# A nanobody against a phage tail assembly chaperone

The target is the phage tail assembly chaperone protein (E, or 41 or 14) from Aureimonas phyllosphaerae, or possibly one domain of it.

Target sequence: MRIDFTRTLQSINGVPLALEVNEDGTVKTPATLGSVATTAVMAPRVVNGETQAASGPEALRALSLSLRIYEATEPLEITAEDVVYLKERIAEHWTLPIVVGRAWQMLEGA

Starting nanobody (VHH): EVQLVESGGGVVQPGGSLRLSCVASRINFGLHGMAWYRQTPGNQRDWLATIQANGGALYADSVKGRFTVSRDNAKNTVYLQMNSLRPEDTALYYCRDGMLGYWGQGTLVTVSS

Numbering runs sequentially along each chain, without an antibody scheme. All structures here are modelled, and all outcomes are predicted from them rather than measured.

The site combines a target strand, Leu19 to Val21, with nearby surfaces around Trp94, Pro44 and Thr51. The binder's CDR1 loop hydrogen-bonds along the strand, CDR2 faces target Pro44, Thr51 and Glu92 to Trp94, and CDR3 meets target Leu19, Glu20, Thr39 and Trp94. Each variant edits the running best binder, initially the starting nanobody.

## The three binding loops

Ala57Thr enlarges a CDR2 residue that only grazes target Thr51. The variant ranks about level with the running best and is not kept. Thr57 makes a backbone hydrogen bond to Thr51, apparently worth little in this setting.

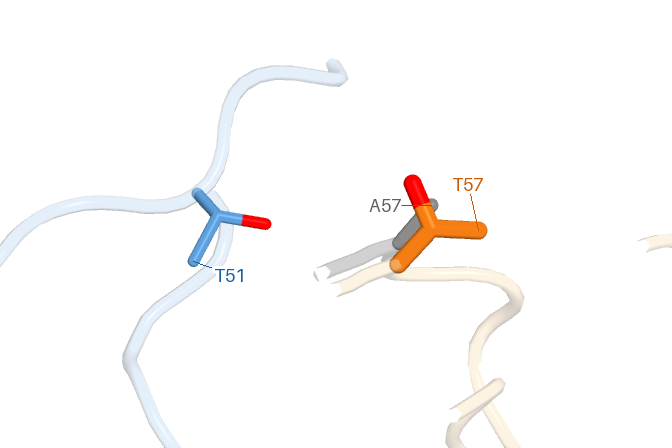
Ala57Thr beside target Thr51, with the old side chain gray, the new one orange and the target blue. These views use one predicted model apiece and draw its polar contacts as dashes; only those that persist from model to model count as bonds in the text.

Arg26Tyr/Tyr102Trp edits two loops. Arg26 lies against target Glu23 and pairs backbones with Val21, while Tyr102 hydrogen-bonds to target Glu20. Predicted affinity is far lower. The binder cannot be placed reliably, and this pair alone does not reveal which edit is responsible.

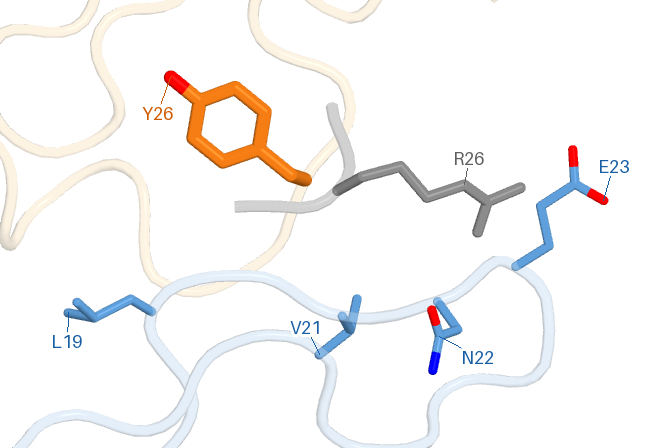
Arg26Tyr laid onto the earlier pose, near target Val21, Asn22 and Glu23.

Leu31Val/Leu100Gly shortens two leucines: Leu31 sits among target Leu17, Leu19 and Trp94, and Leu100 rests on target Glu20. The variant scores far below the running best. Its contacts are uncertain, but lost nonpolar packing at either position is a plausible cause.

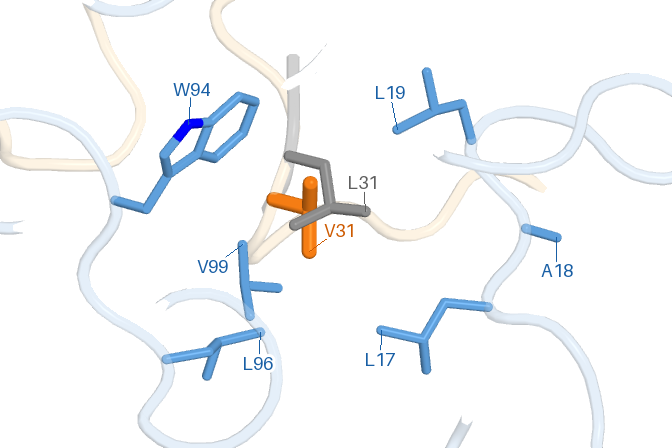
Leu31Val among target Leu17, Leu19 and Trp94.

Ala53Pro puts a ring where alanine touches target Trp94. Predicted binding is essentially unchanged, so alanine stays. Proline reaches target His93 as well as Trp94, suggesting room for a compact nonpolar side chain.

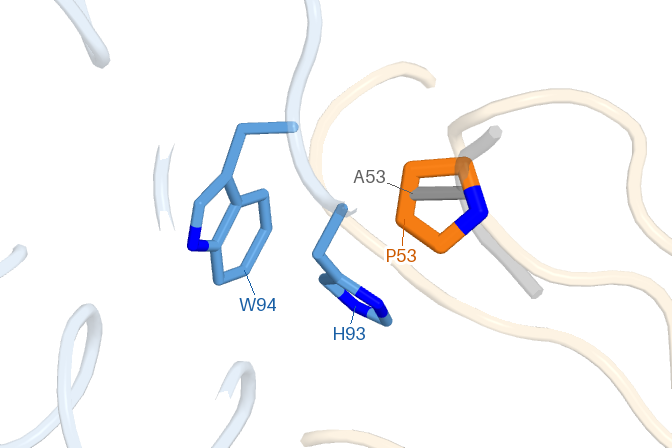
Ala53Pro beside target His93 and Trp94.

Ile27Trp/Leu31Trp replaces Ile27, which brushes target Leu19 and Glu20, and Leu31, in the target's hydrophobic patch of Leu17, Leu19 and Trp94. The pair is predicted to destabilize the complex greatly. No dependable structure emerges, though the large rings may crowd CDR1 against the target.

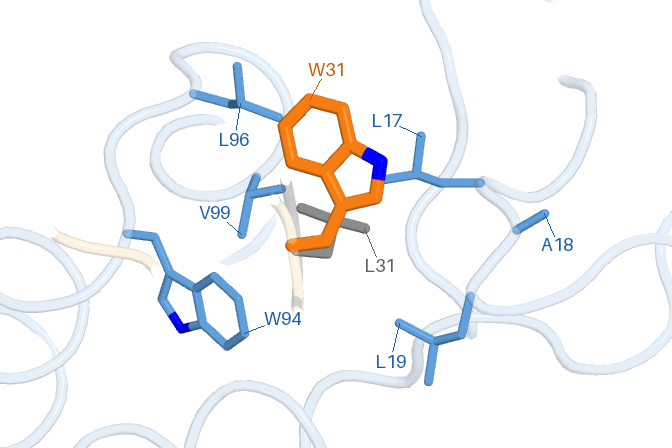
Leu31Trp overlaid on the earlier pose, with target Leu17, Leu19 and Trp94.

## CDR2 near target Pro44 and His93

Gln52Ile removes an amide that hydrogen-bonds to the backbone of target Pro44 and leans on His93. The variant ranks lower. Its placement is unresolved; perhaps isoleucine, which branches close to the backbone, fits too poorly to repay the lost bond.

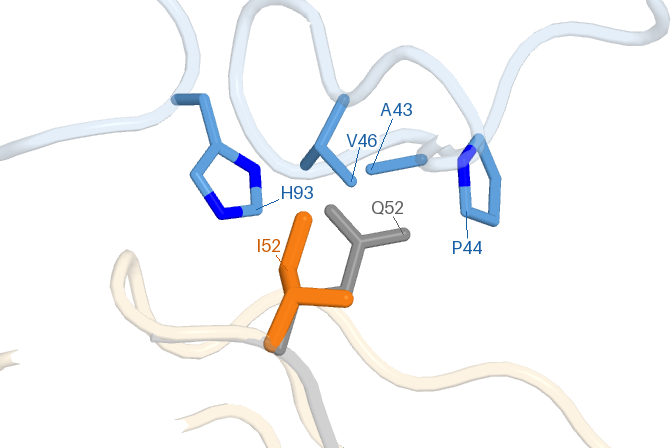
Gln52Ile near target Pro44, Val46 and His93.

Ala53His/Leu58Asn brings polar groups to Ala53, against target Trp94, and Leu58, against target Pro44 and Thr51. This is predicted to diminish binding. Histidine may be too large or polar beside Trp94, but the geometry is uncertain and the two edits are not separated.

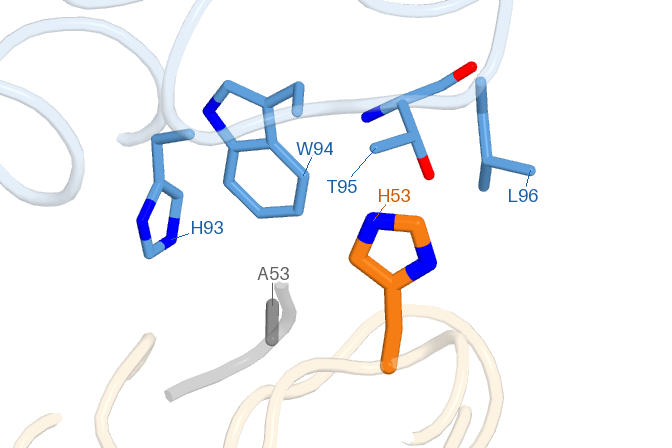
Ala53His beside target His93, Trp94, Thr95 and Leu96.

## The target strand and its surroundings

Arg26Trp changes only the arginine that meets target Val21 and Glu23. Predicted affinity is much lower, and the model finds no trustworthy arrangement. Since the Tyr26 variant also fares badly, a bulky aromatic ring here probably disturbs the pairing with the strand.

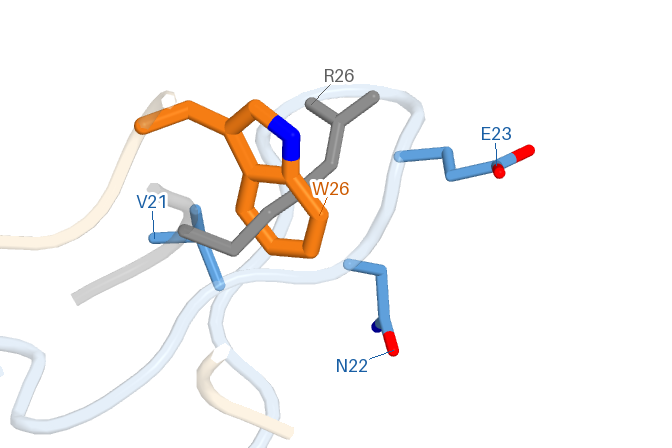
Arg26Trp superimposed on the earlier pose, by target Val21, Asn22 and Glu23.

Gly30Glu adds a side chain at a CDR1 position with no consistent target contact. It is predicted to boost binding and becomes the running best. Glu30 lies against target Leu96. Leucine offers no partner for a charge, so the gain may come from glutamate's methylene groups, or from a less flexible loop.

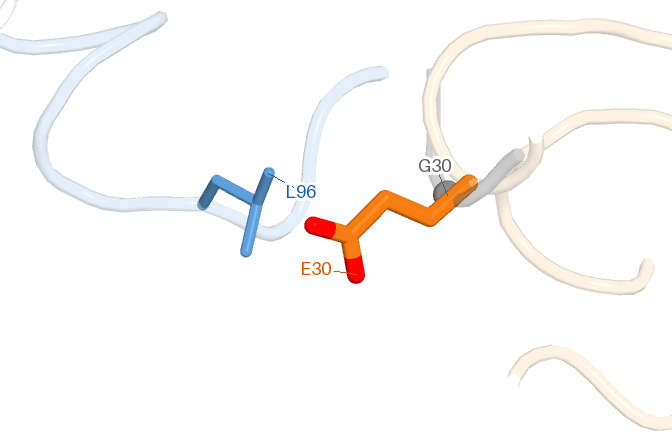
Gly30Glu next to target Leu96.

With Glu30 in place, Ala57 makes a backbone hydrogen bond to target Thr51, and Leu100 touches target Leu19 and Glu20. Ala57Glu/Leu100Gly edits both and ranks far lower. No reliable contacts can be read. Gly100 now appears in two large losses, which suggests that the leucine matters without isolating its effect.

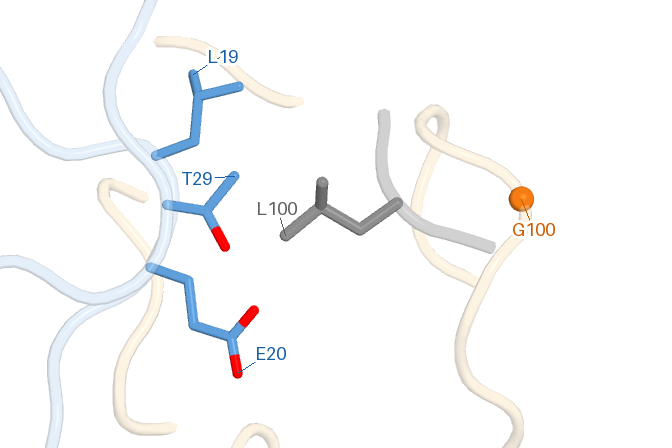
Leu100Gly laid onto the earlier pose, with target Leu19, Glu20 and Thr29.

Leu31Val/Leu58Tyr shrinks the leucine on target Leu19 and Trp94 and enlarges the one on target Pro44 and Thr51. The variant scores well below the running best, with no settled binding mode. Valine may fall short of the hydrophobic patch, although tyrosine could also contribute.

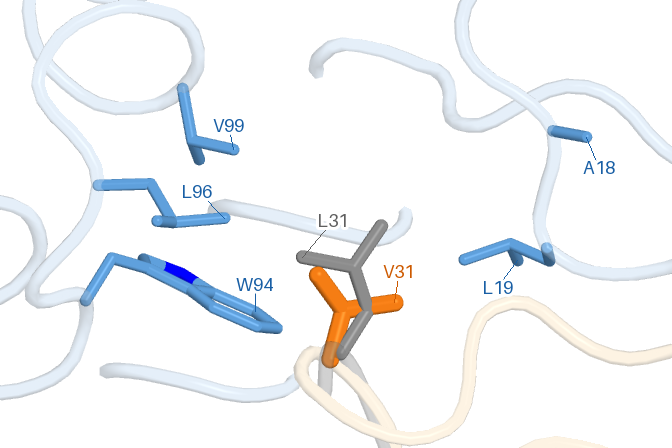
Leu31Val overlaid on the earlier pose, near target Leu19, Trp94 and Leu96.

Asn28Phe replaces a residue that hydrogen-bonds to the backbone of target Ala18, pairs backbones with Leu19 and rests against it. Predicted affinity is lower. Phe28 keeps the backbone pairing, but now leans on target Leu96 and loses the Ala18 bond. The strand's exposed backbone seems better served by an amide than by a ring.

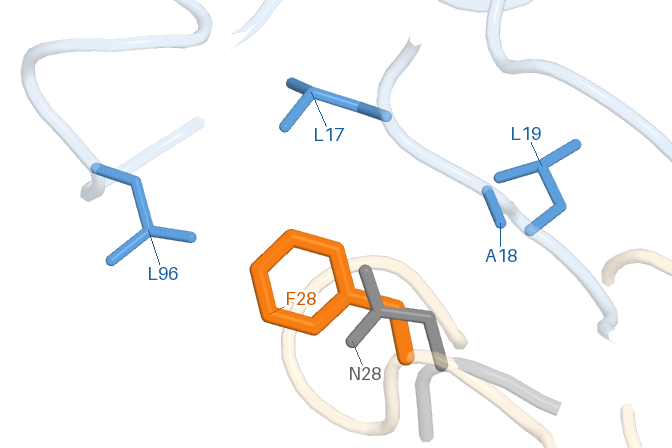
Asn28Phe with target Ala18, Leu19 and Leu96.

Ala57Val/Leu100Val places valines at the backbone link to target Thr51 and at the contact with target Leu19 and Glu20. It is predicted to diminish binding sharply. The structure is uncertain, but again a shorter residue at binder position 100 accompanies a large loss, possibly because it cannot reach the strand.

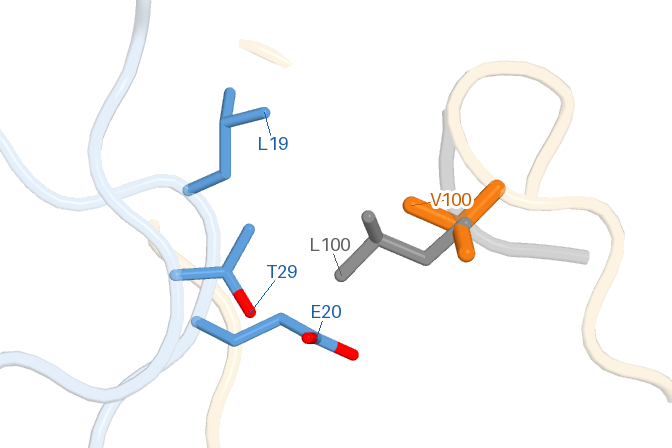
Leu100Val near target Leu19, Glu20 and Thr29.

## CDR2 and CDR1 across the site

Gln52Leu/Ala53Val changes neighbours: Gln52 bonds to the backbone of target Pro44 and touches His93, while Ala53 meets target Trp94. The pair is predicted to stabilize the complex, and both edits join Glu30 in the running best.

Leu52 rests on Pro44, and Val53 spans His93 and Trp94. Elsewhere, binder Met99 gains contact with target Ser35, and binder Ala57 loses its bond to Thr51. Nonpolar packing on these rings probably outweighs the lost hydrogen bonds. Leucine branches farther out than isoleucine and may fit better, but Val53 could equally supply the gain.

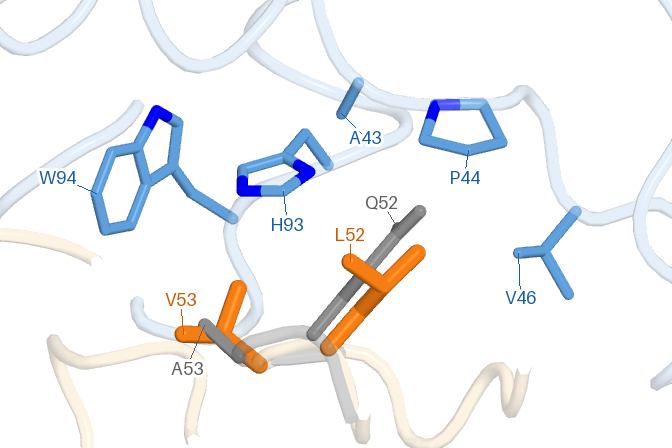
Gln52Leu/Ala53Val facing target Pro44, His93 and Trp94.

Leu31Tyr/Gly56Pro alters the leucine among target Leu17, Leu19 and Trp94, and a glycine that skims target Val46 and Thr51. The variant ranks far lower and cannot be positioned with confidence. Tyrosine may overfill the patch, or proline may distort CDR2.

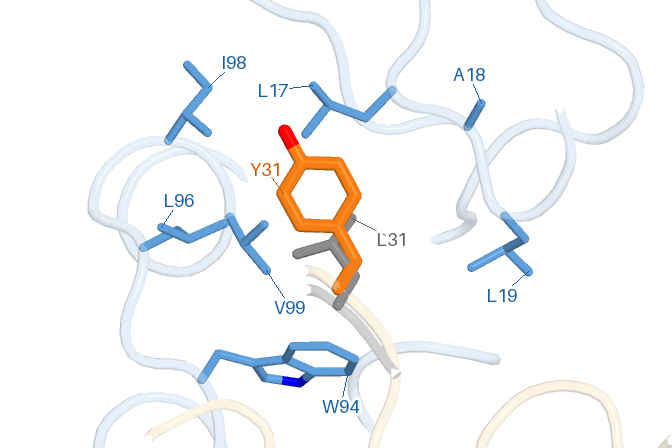
Leu31Tyr among target Leu17, Leu19, Trp94 and Val99.

Arg26Leu/Ala57Thr replaces an arginine that pairs backbones with target Val21 and now forms a salt bridge with Glu23, along with an alanine that scarcely reaches target Thr51. Predicted affinity is higher, and both edits are carried forward.

Leu26 gives up the salt bridge, keeps the backbone pairing and lies against Val21 and Glu23. Thr57 restores a backbone bond to Thr51, while binder Val53 loses contact with target His93. Position 26 evidently does not need a charge, and leucine may suit the nonpolar Val21. Ala57Thr was neutral alone, but in a different background, so neither edit can take sole credit.

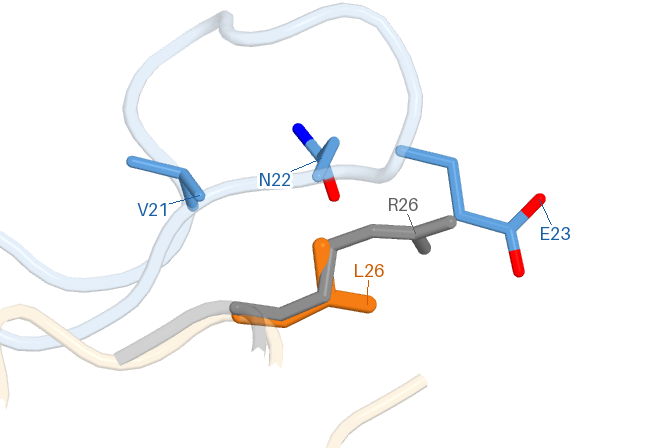
Arg26Leu beside target Val21, Asn22 and Glu23.

Leu58Gly removes the side chain resting on target Pro44 and Thr51. The variant scores above the running best and replaces it. Gly58 only brushes Thr51, but binder Leu52 now reaches that residue, and binder Thr57 pairs backbones with target Gly49 and Thr51. Less bulk or greater backbone freedom probably lets the two loops draw together.

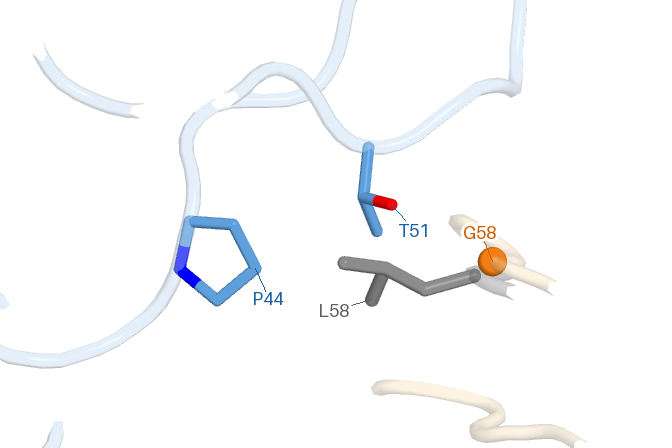
Leu58Gly near target Pro44 and Thr51.

## The whole interface

The overall best design carries Arg26Leu/Gly30Glu/Gln52Leu/Ala53Val/Ala57Thr/Leu58Gly. It ranks far above the start, and its interface is predicted with confidence.

Final sequence: EVQLVESGGGVVQPGGSLRLSCVASLINFELHGMAWYRQTPGNQRDWLATILVNGGTGYADSVKGRFTVSRDNAKNTVYLQMNSLRPEDTALYYCRDGMLGYWGQGTLVTVSS

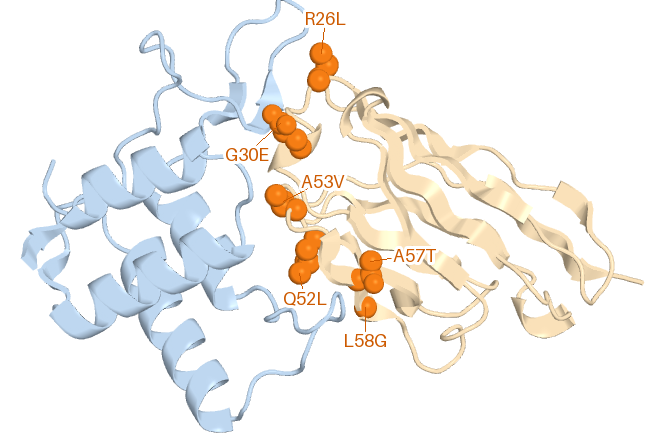
The final complex, with the target pale blue, the binder pale orange and side chains that differ from the start as orange spheres.

The predictions favor a binder that pairs with the target's exposed backbone and covers the adjacent nonpolar surface with medium-sized side chains. In CDR1, that means leucine at 26 by target Val21, Asn28 bonding to the backbone of target Ala18, Glu30 against target Leu96, and Leu31 in the patch of target Leu17, Leu19 and Trp94. In CDR2, they favor aliphatic Leu52 and Val53, with glycine at 58 and Thr57 pairing with the target loop. In CDR3, Leu100 and Tyr102 stay against target Glu20. Binder Val2, His32, Asn54 and Met99 also make contacts, but are untested.

The predictions argue against aromatic rings at binder positions 26 and 28, and against isoleucine at 52. They also discourage resizing Leu31 or shortening Leu100: every such variant ranks far lower, although each carries a second edit.